User: A binder for the protein with UniProt accession B1L550 faces a site where charged and polar side chains mingle with hydrophobic ones across helix, strand and loop. How can it cover that surface without stripping water from polar groups and leaving them unpartnered?

Target sequence: MRLPEELLERARDIHSEAPSHRIKLDRVGSFGLKVPVEFKGFLLLAEADVWVSLPEGRRGVDLSRQVEAIYELSNPPKDPFSLCREAAISLLEKLNYADSSGVSIRFDAPLQDGESLKYYGVEISSIASDEIINKIRVEILGMTACPCTAELIRAYKSSEIAATHTQRSLGILEVSTKAEHPDPDKLASIIERAMSSPLRTYTKRPDEGGLVIRSLSNARLAEDVVREMIHLFLEEFGHLPEDTHILAAVRSMESVHMHDIYAERSFSLDEIRKEISSH

Starting minibinder, 112 residues: STIRVRGIRYGKEVDIFIYFYGVPEEVKEKVLEKLLEEIREIAEELGVTIEYTIYNGEVRIYVKGDDPEKLLEAIARIIELAAELAKKLGDPERAKELKERAKEYIERLKEE

Model: Comparing variants shows how that balance plays out, with each round judged against the baseline, the best design so far. All structures and outcomes here are computed predictions, untested by experiment. The starting design has no reliably predicted position on the target.

User: Then binder Arg4 and Thr53, on the first and third strands, have no assignable contacts. Does R4N/T53N reduce how well the binder holds on?

Model: Yes, the predicted hold is reduced. The placement remains uncertain, so contacts cannot explain why, and the starting design stays as the baseline.

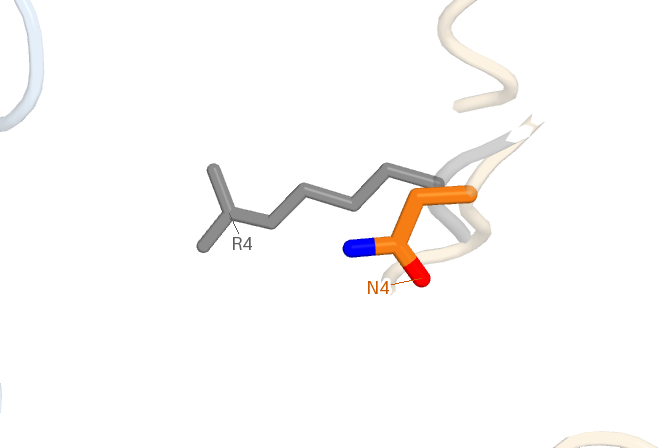
R4N is shown with the old binder laid onto the new pose, the old side chain gray and the new one orange, while target residues, blue in the close-ups, are too distant to appear. Only one of the repeated predictions is pictured each time, with dashes for its possible hydrogen bonds; only those that persist from model to model count as bonds in the text.

User: Binder Arg9 and Glu58, on the first and fourth strands, likewise lack defined partners. Does R9V/E58R undermine the baseline?

Model: No, it is predicted to improve on it, and a credible binding pose appears. Val9 makes a backbone-to-backbone hydrogen bond with target Asp130. Arg58 forms a salt bridge with target Glu93 and a hydrogen bond to its backbone, despite lying near the target's positive Arg65.

Valine may steady the strand, while the charge reversal plausibly turns repulsion from Glu93 into attraction. Neither substitution can be credited alone, and both carry forward.

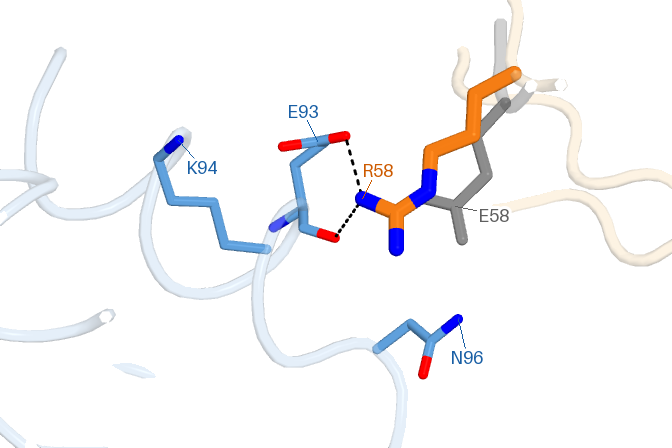
E58R is shown with target Glu93, Lys94 and Asn96.

User: Binder Val9 has that bond to Asp130, and Phe17, on the second strand, rests against target Ile89 and Glu93. So if I introduce V9R/F17W, does binding go down?

Model: Yes, predicted binding drops sharply, and the pose becomes unreliable. Arginine may unsettle the backbone contact, or tryptophan may be too bulky, but their effects cannot be separated. Neither is kept.

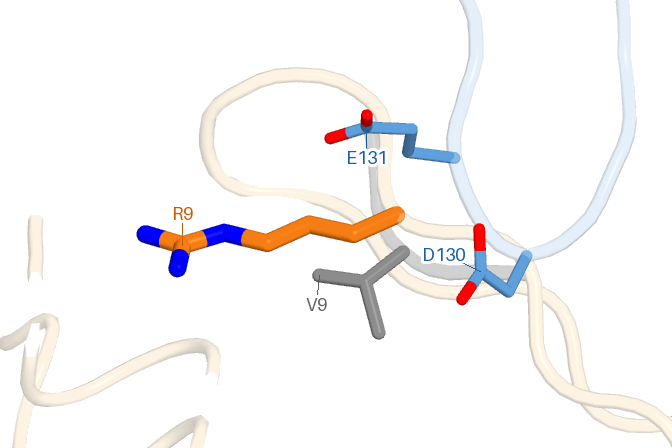
V9R is shown with target Asp130 and Glu131.

User: Binder Ile8 nestles against target Ile89, Leu92, Glu131 and Ile132, beside Val9's backbone bond. Is I8M/V9R an improvement over the baseline?

Model: No, it is a large predicted step backward, with no dependable placement. Both variants that restore Arg9 lose the pose, which casts suspicion on it without isolating it. Flexible methionine might also fit the mostly hydrophobic patch less well than isoleucine.

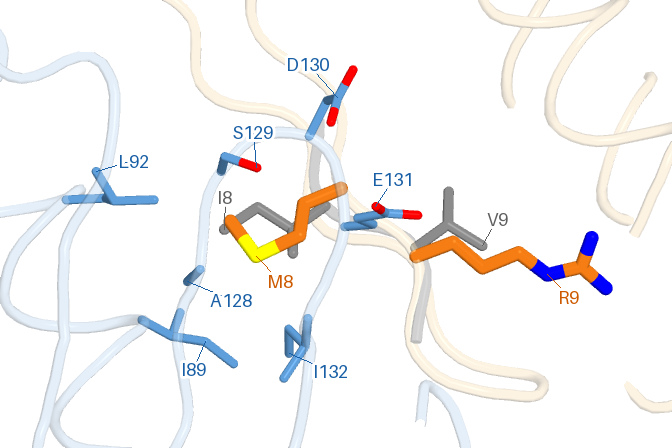
I8M/V9R is shown with target residues including Ile89, Leu92, Asp130, Glu131 and Ile132.

User: Binder Asp15, on the second strand, only grazes target Ile89. Does D15E loosen the binder's hold?

Model: Yes, the modelled hold is greatly reduced, and the binder has no clear position. The longer side chain may push its negative charge toward hydrophobic Ile89, which cannot compensate for the water it would lose. The baseline stands.

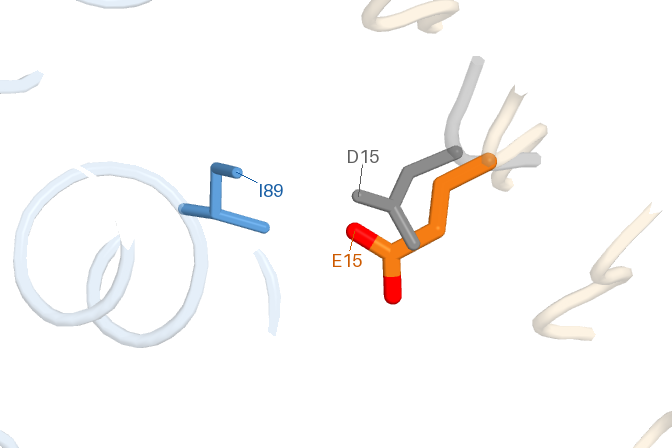
D15E is shown with target Ile89.

User: Does F17H undermine what binder Phe17 already does in packing against target Ile89 and Glu93?

Model: Yes, it severely undermines predicted binding and leaves no trustworthy pose. Histidine is smaller and more polar, so it probably covers this helical surface less well. Phe17 stays.

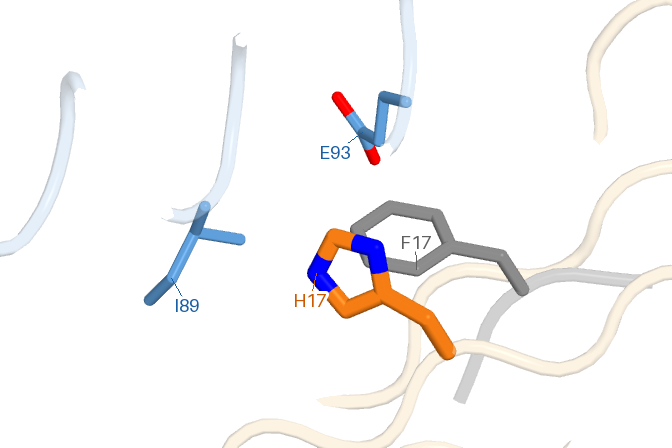
F17H is shown with target Ile89 and Glu93.

User: Binder Asp15 still makes only glancing contact with target Ile89. If I introduce D15F, does binding go down?

Model: No, predicted binding goes up. Phe15 packs against Ile89, suggesting that a nonpolar ring suits this spot better than either acidic side chain.

The surroundings shift too. Binder Tyr10 gives up packing against target Ile89 and gains a hydrogen bond to target Asn134. At target Glu93, binder Arg60 gains packing and a salt bridge, while binder Tyr55 loses its packing and hydrogen bond. D15F joins the baseline.

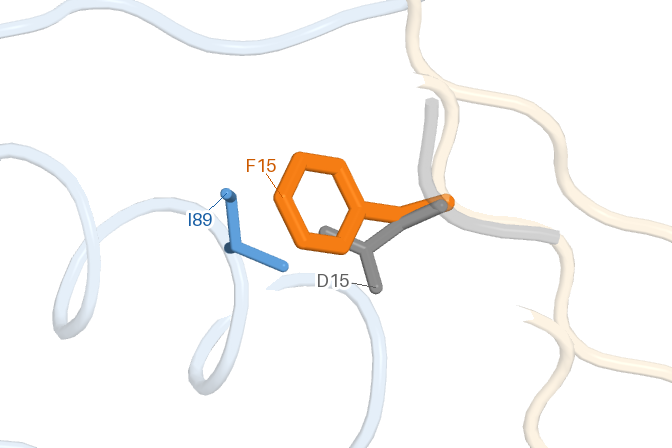
D15F is shown with target Ile89.

User: Binder Gly7, on the first strand, just brushes target Ser129 and Asp130. Is G7L an improvement for binding?

Model: No, it is predicted to be about on par. Leu7 hardly engages those loop residues either. Binder Tyr55 gains hydrogen bonds to target Glu72 and Lys94, but binder Arg60 approaches the like charge of Lys94. Binder Arg6 also loses its bond to the backbone of target Leu92, and binder Ile8 its packing against target Glu131. These changes may cancel out, and Gly7 stays.

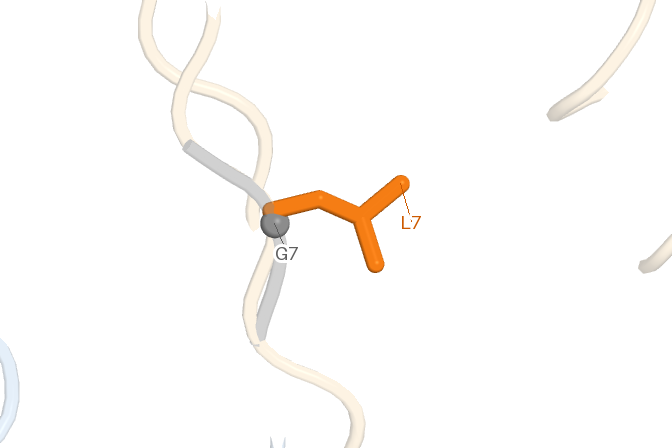
G7L is shown with no target residue near enough to draw.

User: Given Gly7's faint contact with the same target loop, does G7H undermine the baseline?

Model: No, it keeps pace in the predictions. His7 also only skims Ser129 and Asp130. Binder Arg4 gains a hydrogen bond to the backbone of target Asn96, and binder Tyr10 meets target Glu180, but added contacts need not mean a better design. The substitution is not kept.

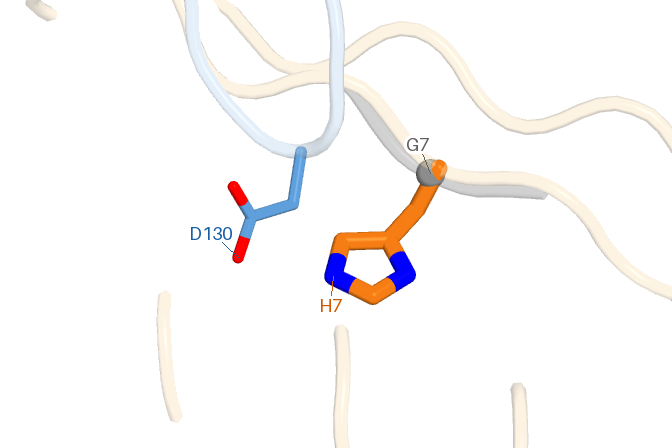
G7H is shown with target Asp130.

User: Binder Phe17 still lies against target Ile89 and Glu93. With Phe15 now present, does F17H reduce the hold?

Model: Yes, the predicted hold is reduced, although a pose survives this time. His17 keeps contact with Glu93 but loses Ile89. Binder Arg6 loses its bond to target Leu92, while binder Arg4 gains one to the backbone of target Asn96. Binder Arg58 trades packing against Glu93 for a bond to its backbone and nears target Arg65.

Phe15 may cushion the loss by covering Ile89 itself, but both backgrounds favor keeping Phe17.

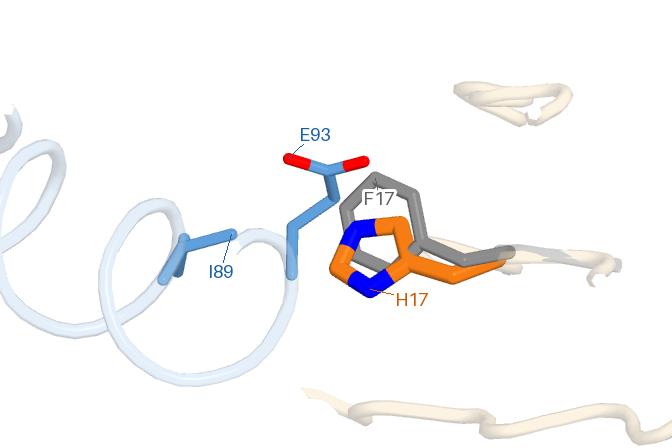
F17H is shown beside target Ile89 and Glu93.

User: Binder Gly7 remains at the fringe of target Ser129 and Asp130. So if I introduce G7V, does binding go down?

Model: No, computed binding goes up, and G7V carries forward. Val7 scarcely touches those residues, so the contacts do not explain the gain. One possibility is that valine, branched at its beta carbon, favors the strand conformation more than glycine, leucine or histidine does, helping to position its neighbors.

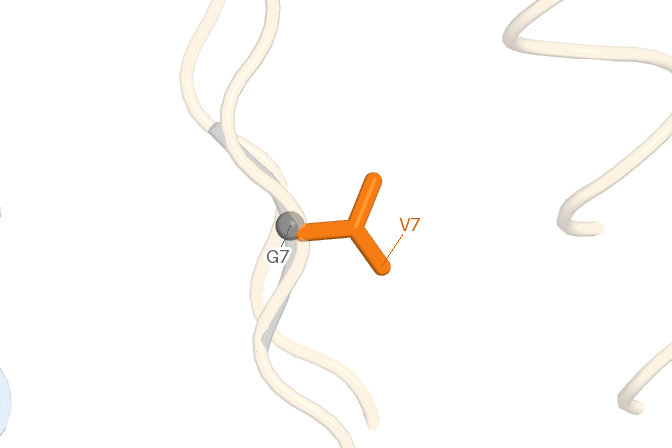
G7V is shown with no target residue close enough to appear.

User: Binder Arg6, on the first strand, hydrogen-bonds to the backbones of target Leu92, Asn96 and Ala98, and leans on Leu92. Is R6E an improvement over the baseline?

Model: No, it is a large step backward in predicted binding, with no reliable pose. Arginine can donate hydrogen bonds to several backbone carbonyls at once. Negatively charged glutamate cannot, which probably costs the binder an anchor. Arg6 stays.

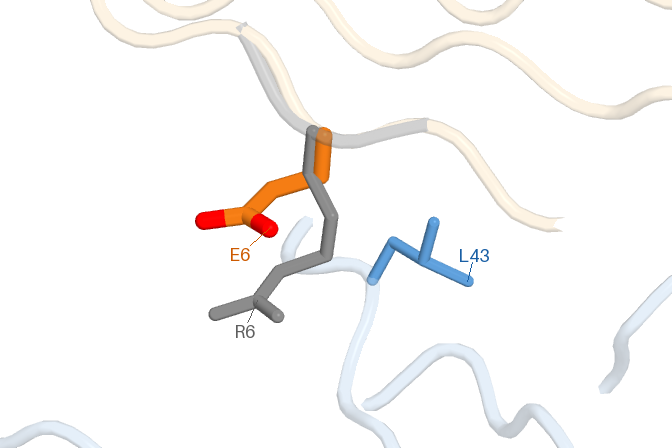
R6E is shown with target Leu43, with the old binder laid onto the new pose.

User: Binder Val7 brushes target Ser129 and Asp130, and binder Tyr55, on the third strand, grazes target Glu93 and Lys94. Does V7K/Y55Q reduce the hold?

Model: Yes, the predicted hold is slightly reduced. Lys7 keeps the same light contacts, and Gln55 grazes only Glu93. Binder Arg4 gains a bond to the backbone of target Asn96, and binder Val9 a backbone-to-backbone bond with target Ile132, so the contacts offer no clear explanation. Losing valine's strand preference could contribute, but so could losing the tyrosine. Neither substitution is kept.

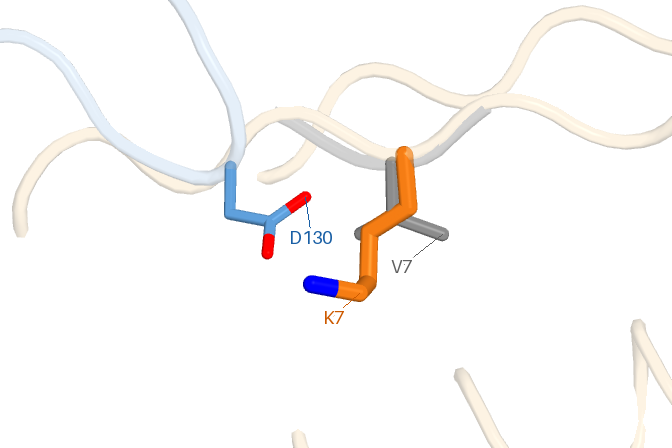
V7K is shown with target Asp130.

User: Does R6Y undermine what binder Arg6 does at the backbones of target Leu92, Asn96 and Ala98?

Model: Yes, it badly undermines predicted binding, and the placement becomes uncertain. Tyrosine offers bulk and one hydroxyl but, like glutamate, presumably cannot reproduce arginine's spread of hydrogen bonds. The baseline is unchanged.

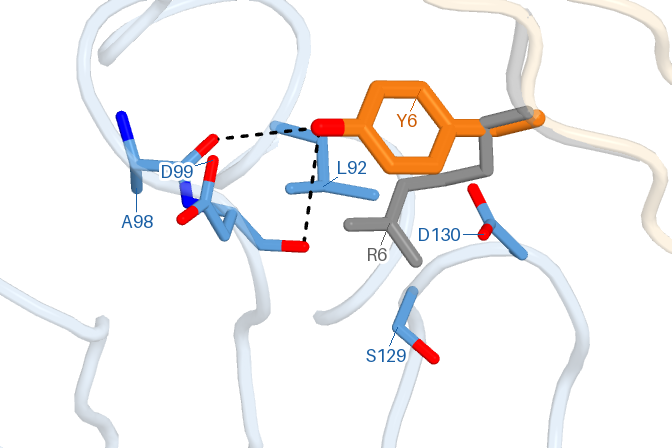
R6Y is shown with target Leu92, Ala98, Asp99, Ser129 and Asp130, with the old binder laid onto the new pose.

User: Which design comes out best overall?

Model: The one carrying G7V/R9V/D15F/E58R, which ranks far above the start and has a confidently predicted interface.

Its sequence: STIRVRVIVYGKEVFIFIYFYGVPEEVKEKVLEKLLEEIREIAEELGVTIEYTIYNGRVRIYVKGDDPEKLLEAIARIIELAAELAKKLGDPERAKELKERAKEYIERLKEE

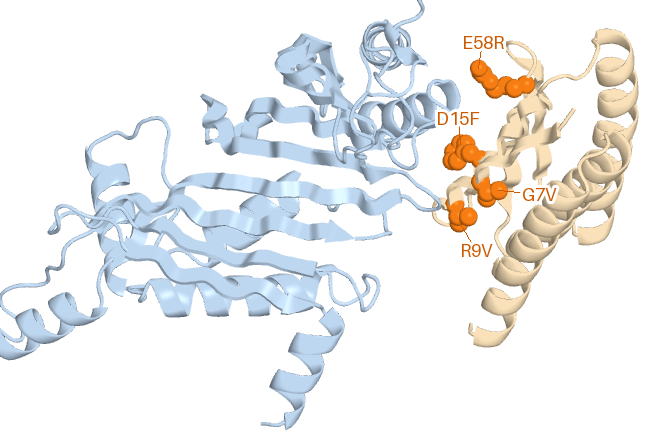
The whole final complex is shown with the target pale blue, the binder pale orange and the side chains of G7V/R9V/D15F/E58R as orange spheres.

User: What does this target want from a binder?

Model: The predictions favor hydrophobic cover around target Ile89, supplied by binder Ile8, Phe15 and Phe17, with Ile8 also reaching target Leu92 and Ile132. They favor arginine at binder position 6 for bonding to the target backbone, and the best design pairs binder Arg58 and Arg60 with target Glu93. Strand-forming valines appear to suit binder positions 7 and 9, the latter bonding through its backbone to target Asp130. Binder Tyr10, Tyr19 and Tyr21 add hydrogen bonds to target Asn134, Glu93 and Asn96 respectively, though no round varies them.

On the binder, the predictions argue against an acidic residue at 15, histidine at 17, and glutamate or tyrosine at 6. Arginine at 9 also looks unfavorable, though that evidence comes only from paired substitutions.